Client: Which surface of the target does the binder cover?

Consultant: Mainly two strand edges and a neighbouring hydrophobic patch on a glycolipid-binding family protein from Mycobacterium kansasii. All structures and binding outcomes here are computed, and none has been checked by experiment.

Client: The target sequence is: MAAATATNPAFGAYYDLQTDESGATKRFGLTVTLAERERQLAIARDEENMWLVTDHQGERRAAYNGALDVDLVFSPFFNALPIRRLGIHEKAESLALPMVYVNVPEMTVDAATVSYTSEGRLDAIKLRSPVADTSVTVDAEGFIVDYPGLAERI

The starting binder, our first parent sequence, is: MSSRERRRELLRRIVEIAAAAGAPDVPSIPDKLRLRDGRVYVWRNRGPLPEDPEARAEIEALRRELRRVD

Predicted structure:
Amino acid sequence: MAAATATNPAFGAYYDLQTDESGATKRFGLTVTLAERERQLAIARDEENMWLVTDHQGERRAAYNGALDVDLVFSPFFNALPIRRLGIHEKAESLALPMVYVNVPEMTVDAATVSYTSEGRLDAIKLRSPVADTSVTVDAEGFIVDYPGLAERI
Amino acid sequence: MSSRERRRELLRRIVEIAAAAGAPDVPSIPDKLRLRDGRVYVWRNRGPLPEDPEARAEIEALRRELRRVD
């Protein structure tokens, strides 16, 4: 019996991000590099809090359940967006937040929920996303220091 | 060579090593963030790596080079 050959290619990604004064995402640009090709994605939030998503197939506009943040799978940075904007690391609370959720290397953009549970400490912020159920450590400004299984700051 | 070309080259080499070692899903997302005020944060990627020690070492070396690319 031959094993199935799953060919999810390895990939690299590069992004740029701009937020407004509150820390809510305004623009997000992503380039994903595969062995054979490079793909680009652009996401922007307008004054009506609608999101315009532009990729190689065209453009679409959607609300993403009122999301204010983009979340990129596999990147340790993006959790800092809601953590910093909402002060999640500074108080005991539990939140379920809508996200403009970007999967790579597929470059699909989904409406998803990411949950945070904090005890007001830097070293045990629980997060649950479509792909993770873990605890992260942040610095005093809310940027990720340790994300088990994904990244550690050096 | 431009920073973009260098980054693409390094990523291709990582992809080739990972695929040859039977671990085609190795993500190589930039682990450096540069803020507008000049601060830089760097992370070491801890995602899955091939079980083969030699392939693992090659990928880690290439990731170190990738971190040096602007």

What does Pro24Ser/Tyr41Glu do? Binder Pro24 grazes the target's N-terminal loop, while Tyr41 hydrogen-bonds to target Glu141 and rests against Phe143 and Arg153.

Consultant: Predicted binding is about the same. Glu41 forms a salt bridge with target Arg153 but sits near the negative Asp139, so the effects may cancel. Ser24 stays peripheral.

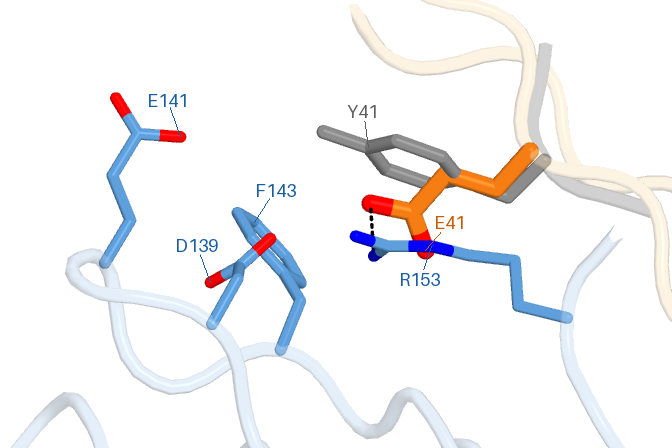
Tyr41Glu near target Asp139, Glu141, Phe143 and Arg153, with the old side chain gray, the new one orange and target residues blue. These views use one predicted model apiece and draw its polar contacts as dashes; a bond that most other predictions lack is treated as absent in the text.

Client: And Pro30Ile? That loop proline lies against target Ala13 and Tyr14.

Consultant: It is a comparable predicted binder. Unlike proline, isoleucine has a backbone NH, and it hydrogen-bonds to target Ala13, but without evident benefit.

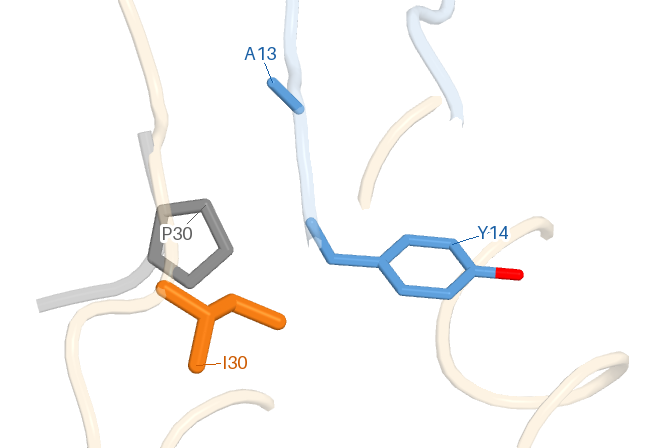
Pro30Ile beside target Ala13 and Tyr14.

Client: What about Tyr41Glu/Arg44Glu? Tyr41 meets target Glu141, Phe143 and Arg153; Arg44, on the same third strand, salt-bridges to Glu152 and touches Ile154.

Consultant: The pair is expected to hurt, and no reliable bound arrangement emerges. Two added acids may be repelled by the target's acidic residues, though neither mutation is isolated.

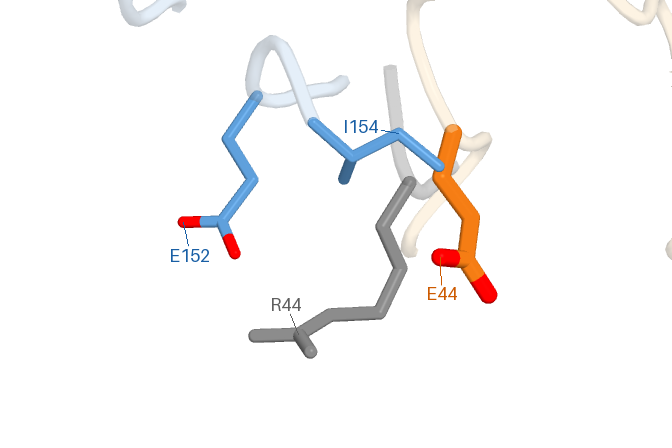
Arg44Glu with target Glu152 and Ile154.

Client: How does Leu11Ala/Arg39Met fare? Leu11, in the first helix, covers target Gly12, and Arg39 salt-bridges to Glu141.

Consultant: Predicted binding is weaker, with the binder's placement uncertain. Losing the hydrophobic cover, the charge pair or both could be responsible.

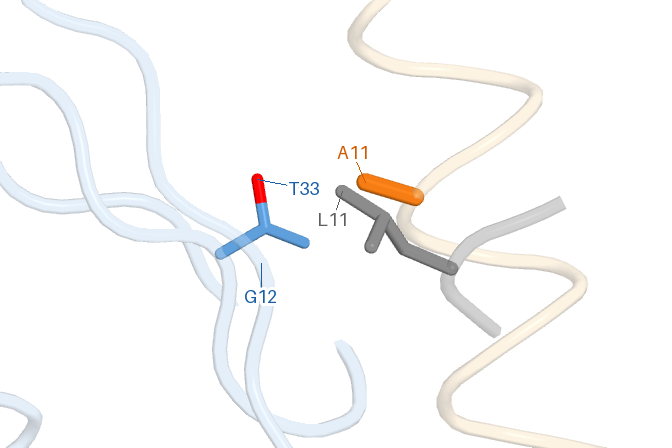
Leu11Ala near target Gly12 and Thr33.

Client: Take Pro27Ile/Ser28Thr, in the first strand. Pro27 touches target Phe11 and Phe74, and Ser28 pairs its backbone with Phe11 and Ala13.

Consultant: This design is a far better predicted binder and becomes the parent sequence. Those contacts persist, while binder Val26 gains a backbone hydrogen bond to target Phe11 and Asp25 one to Asn8. Beta-branched residues favor strands, so they probably steady the pairing, although the credit cannot be divided.

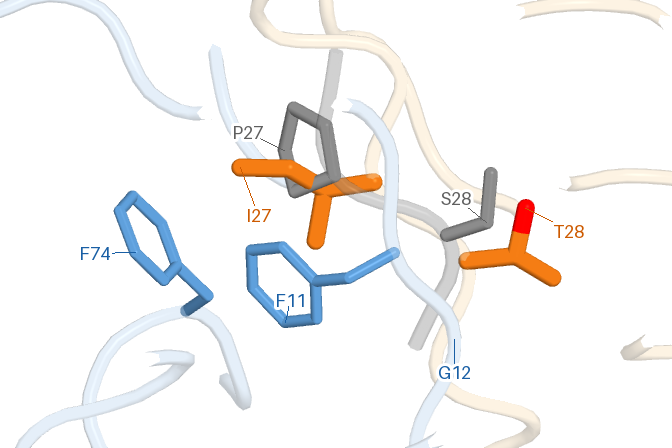
Pro27Ile/Ser28Thr alongside target Phe11, Gly12 and Phe74.

Client: What happens with Asp25Ala? This loop aspartate touches target Thr7 and hydrogen-bonds to Asn8 through both side chain and backbone.

Consultant: Predicted binding is much weaker. Ala25 keeps only the backbone-to-backbone bond, suggesting that aspartate helps organize the loop leading into the strand.

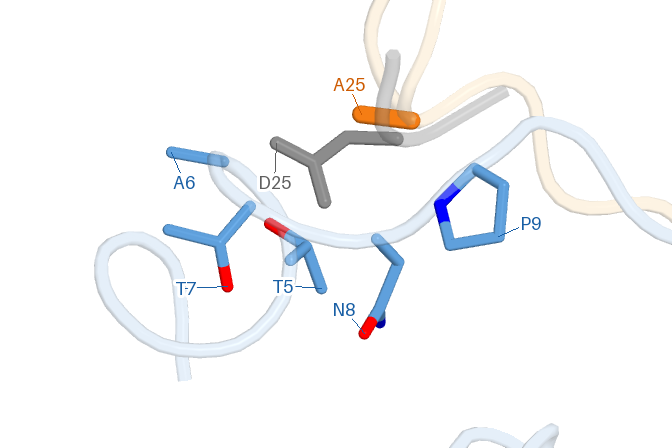
Asp25Ala beside the target loop from Thr5 to Pro9.

Client: And Arg44Val? The arginine has a backbone bond and salt bridge to target Glu152, and touches Ile154.

Consultant: Little change is predicted. Val44 retains the backbone bond and the contact with target Ile154, so the salt bridge appears dispensable.

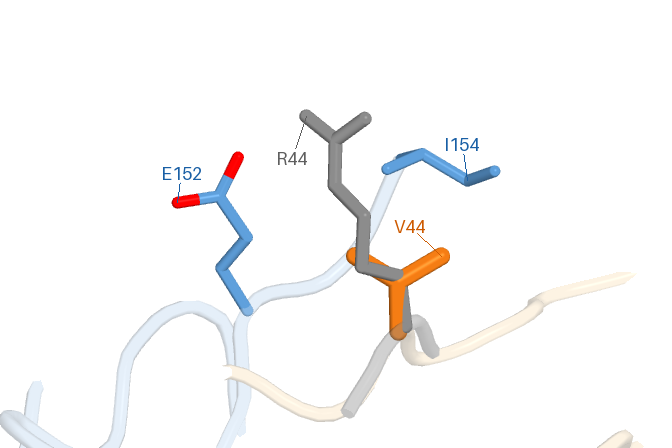
Arg44Val with target Glu152 and Ile154.

Client: What of Val26Phe? The valine, just before the first strand, bonds to target Phe11 through its backbone.

Consultant: It is expected to hurt badly. Phe26 keeps that bond and reaches target Ala10, while binder Val15 loses target Ala35. The ring may displace the helix, but the contacts hardly explain so large a drop.

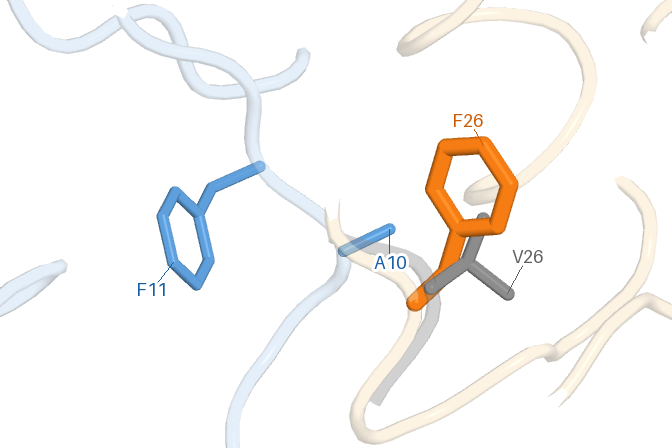
Val26Phe near target Ala10 and Phe11.

Client: How about Ile29Val? This strand residue nestles against target Ala13, Tyr15 and Phe74.

Consultant: That makes a much poorer predicted binder. Val29 touches target Phe74 and Ser75 but leaves Ala13 and Tyr15, and binder Asp31 also loses Tyr15. Isoleucine's extra carbon likely fills space that keeps the strand seated.

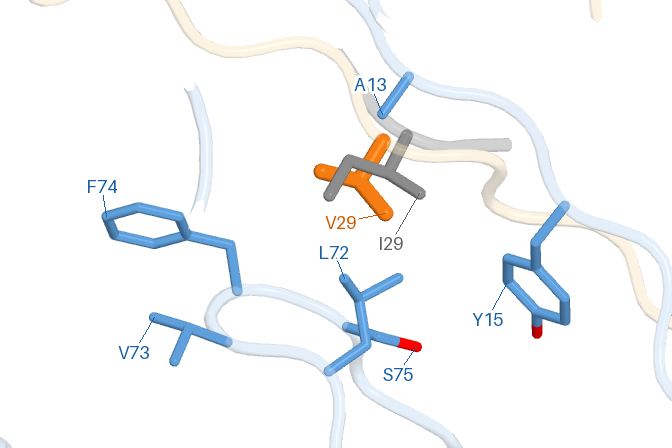
Ile29Val among target Ala13, Tyr15, Phe74 and Ser75.

Client: What does Pro30Arg do? In this parent sequence, the proline only skims target Ala13, Tyr14 and Tyr15.

Consultant: Predicted binding is stronger, and this becomes the parent sequence. Arg30 bonds to target Ala13's backbone and lies against Tyr14, which binder Arg8 and Leu11 now also touch. Isoleucine made the same bond without benefit, so arginine's long side chain or the remodelled strand may matter too.

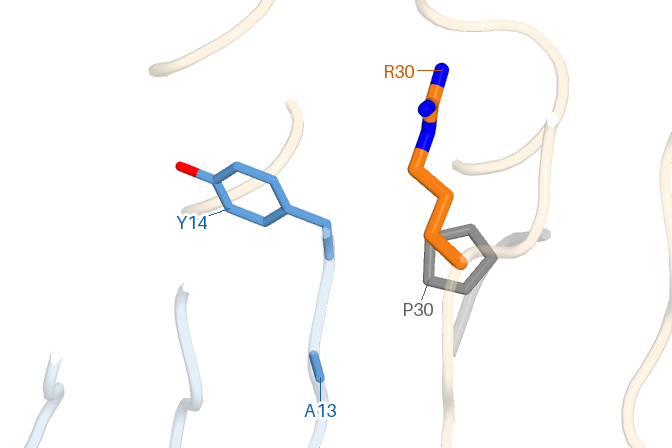
Pro30Arg beside target Ala13 and Tyr14.

Client: And Lys32Tyr, where the second-strand lysine just brushes target Tyr15?

Consultant: Predicted binding is essentially unchanged. The new ring also makes only glancing contact.

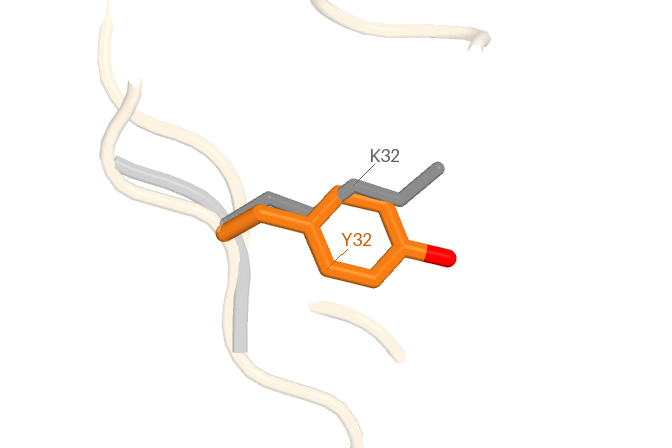
Lys32Tyr, with no target residue close enough to draw.

Client: What if that same marginal lysine changes through Lys32Met?

Consultant: It is expected neither to help nor to hurt. Methionine likewise grazes target Tyr15, suggesting a side chain largely outside the interface.

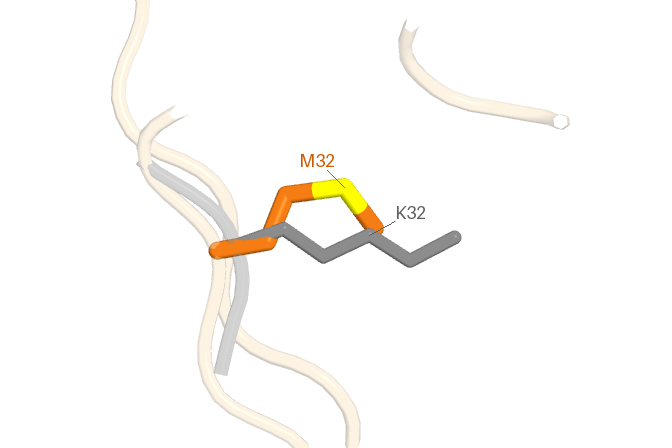
Lys32Met, with no target residue near enough to show.

Client: Consider Arg46Gln. This loop arginine salt-bridges to target Asp146 and Glu152 and bonds to Leu150's backbone.

Consultant: The design is a similar predicted binder. Gln46 keeps the backbone bond and hydrogen-bonds to target Glu152, so a long, neutral polar residue seems sufficient.

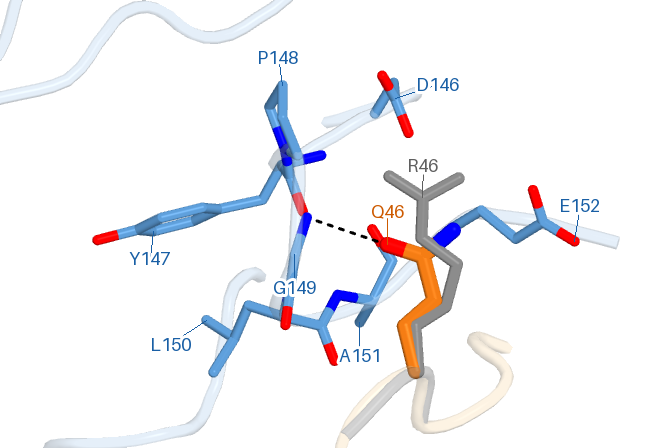
Arg46Gln by target Asp146, Leu150, Ala151 and Glu152.

Client: What about Leu11His/Asp25Gly? Leu11 now covers target Gly12, Ala13 and Tyr14, and Asp25 hydrogen-bonds to Asn8.

Consultant: Predicted binding is far weaker. His11 keeps those neighbours and adds target Thr33, which binder Val15 loses; Gly25 retains only its backbone bond. Removing the aspartate could suffice, given the alanine result, so histidine's share is unknown.

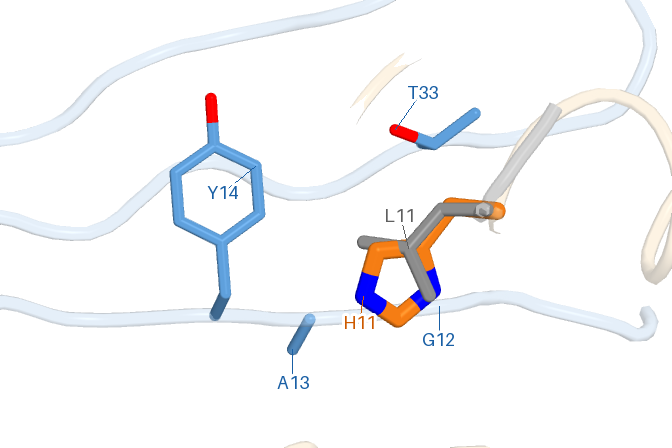
Leu11His against target Gly12, Ala13, Tyr14 and Thr33.

Client: And Arg44Lys/Asn45Asp? Arg44 engages target Glu152 and Ile154, while Asn45 skirts Leu150.

Consultant: Together they are expected to hurt. Lys44 preserves arginine's contacts and Asp45 remains marginal, so the cause is unclear. Since valine is tolerated at 44, the added acid near an acidic target surface is one suspect.

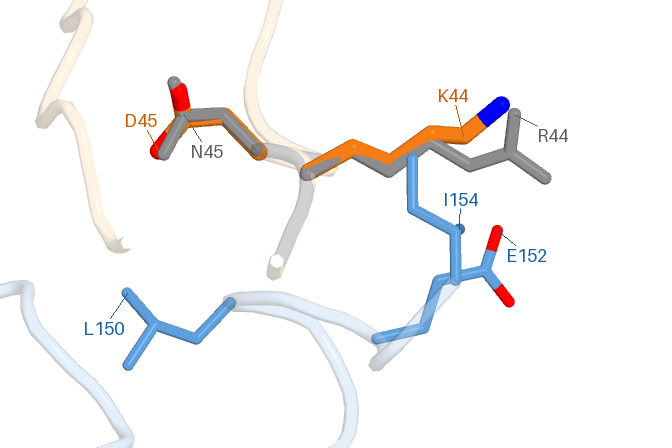
Arg44Lys/Asn45Asp near target Leu150, Glu152 and Ile154.

Client: How does Arg12His do? That helix arginine scarcely reaches target Thr33.

Consultant: Predicted binding holds level, although His12 sits closer against target Thr33. Binder Asp25 loses its bond to Asn8's side chain here, as with Lys32Met, so that bond alone probably cannot explain the aspartate's value.

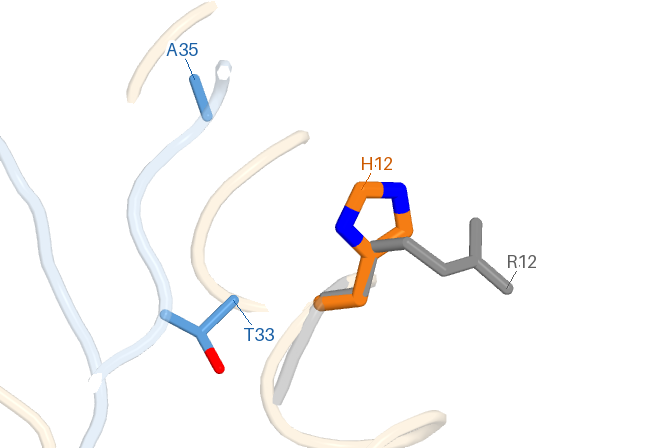
Arg12His near target Thr33 and Ala35.

Client: What about Leu11Asn, replacing the leucine over target Gly12, Ala13 and Tyr14?

Consultant: It is a poorer predicted binder. Asn11 touches target Gly12 and Thr33 but gives up Ala13 and Tyr14. This shallow patch seems to prefer a sizeable nonpolar side chain, consistent with the designs containing alanine or histidine.

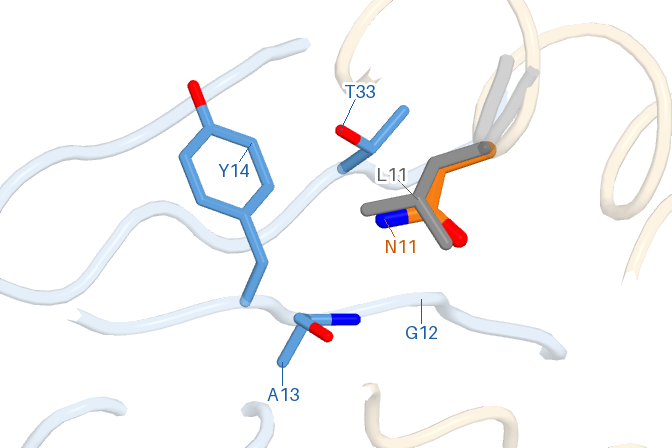
Leu11Asn by target Gly12, Ala13, Tyr14 and Thr33.

Client: And Val42Tyr? The third-strand valine meets target Ile154 with both backbone and side chain.

Consultant: No appreciable shift in binding is predicted. Tyr42 keeps both interactions, and its extra bulk finds no new partner.

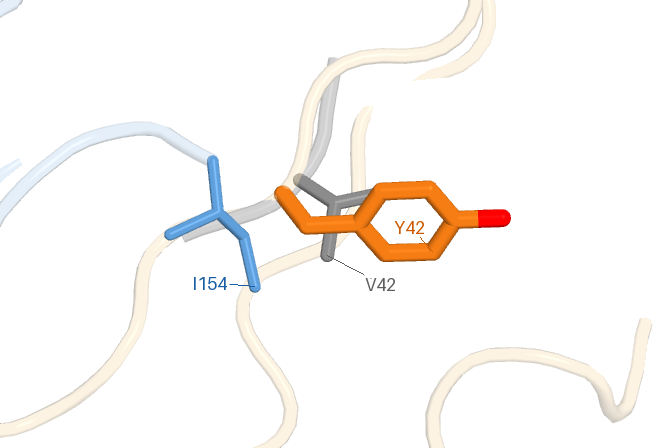
Val42Tyr beside target Ile154.

Client: What does Leu33Met do? The leucine extends from the second strand to target Phe77.

Consultant: Predicted binding stays much the same. Met33 additionally reaches target Tyr15 and Leu17, but binder Asp31 loses some contact with Tyr15, perhaps offsetting the gain.

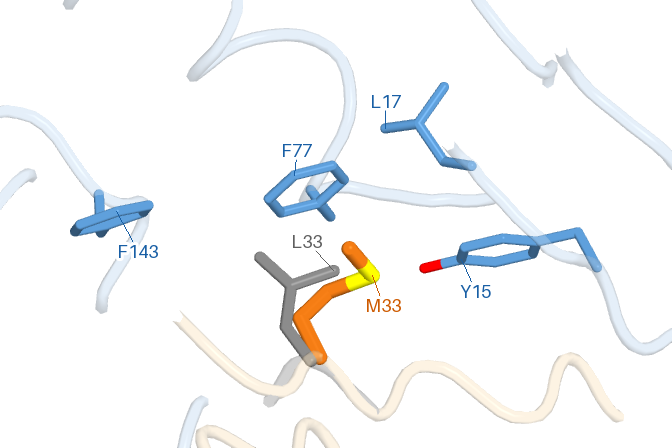
Leu33Met among target Tyr15, Leu17, Phe77 and Phe143.

Client: Which design comes out best overall?

Consultant: The one carrying Pro27Ile/Ser28Thr/Pro30Arg, a far better predicted binder than the start, with a confidently modelled interface.

Its sequence is: MSSRERRRELLRRIVEIAAAAGAPDVITIRDKLRLRDGRVYVWRNRGPLPEDPEARAEIEALRRELRRVD

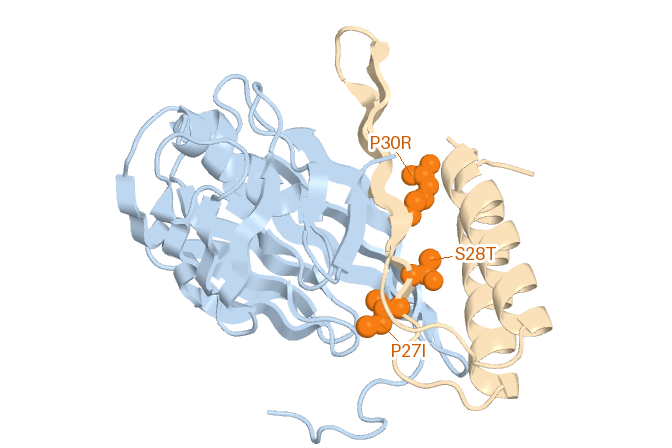
The final complex, with the target pale blue, the binder pale orange and side chains that differ from the start as orange spheres.

Client: So what does this target want from a binder?

Consultant: The predictions favor backbone pairing along two edges. Against target Asn8 to Tyr14, they prefer binder Asp25, compact Val26, beta-branched Ile27 and Thr28, a full-length Ile29 by target Phe74, and Arg30 beside target Tyr14. Nonpolar Leu11 covers that edge from the helix.

On the other edge, binder residues 42, 44 and 46 pair with target Ile154, Glu152 and Leu150, and each tolerates some side-chain change, as do 12, 32 and 33. Binder Trp43 lies against target Pro76, Phe77 and Ile144, though no mutation tests it.

The predictions argue against trimming binder positions 25 or 29, a bulky ring at 26 and a small or polar residue at 11. Less certainly, since those mutations come in pairs, they discourage acids at 44 and 45.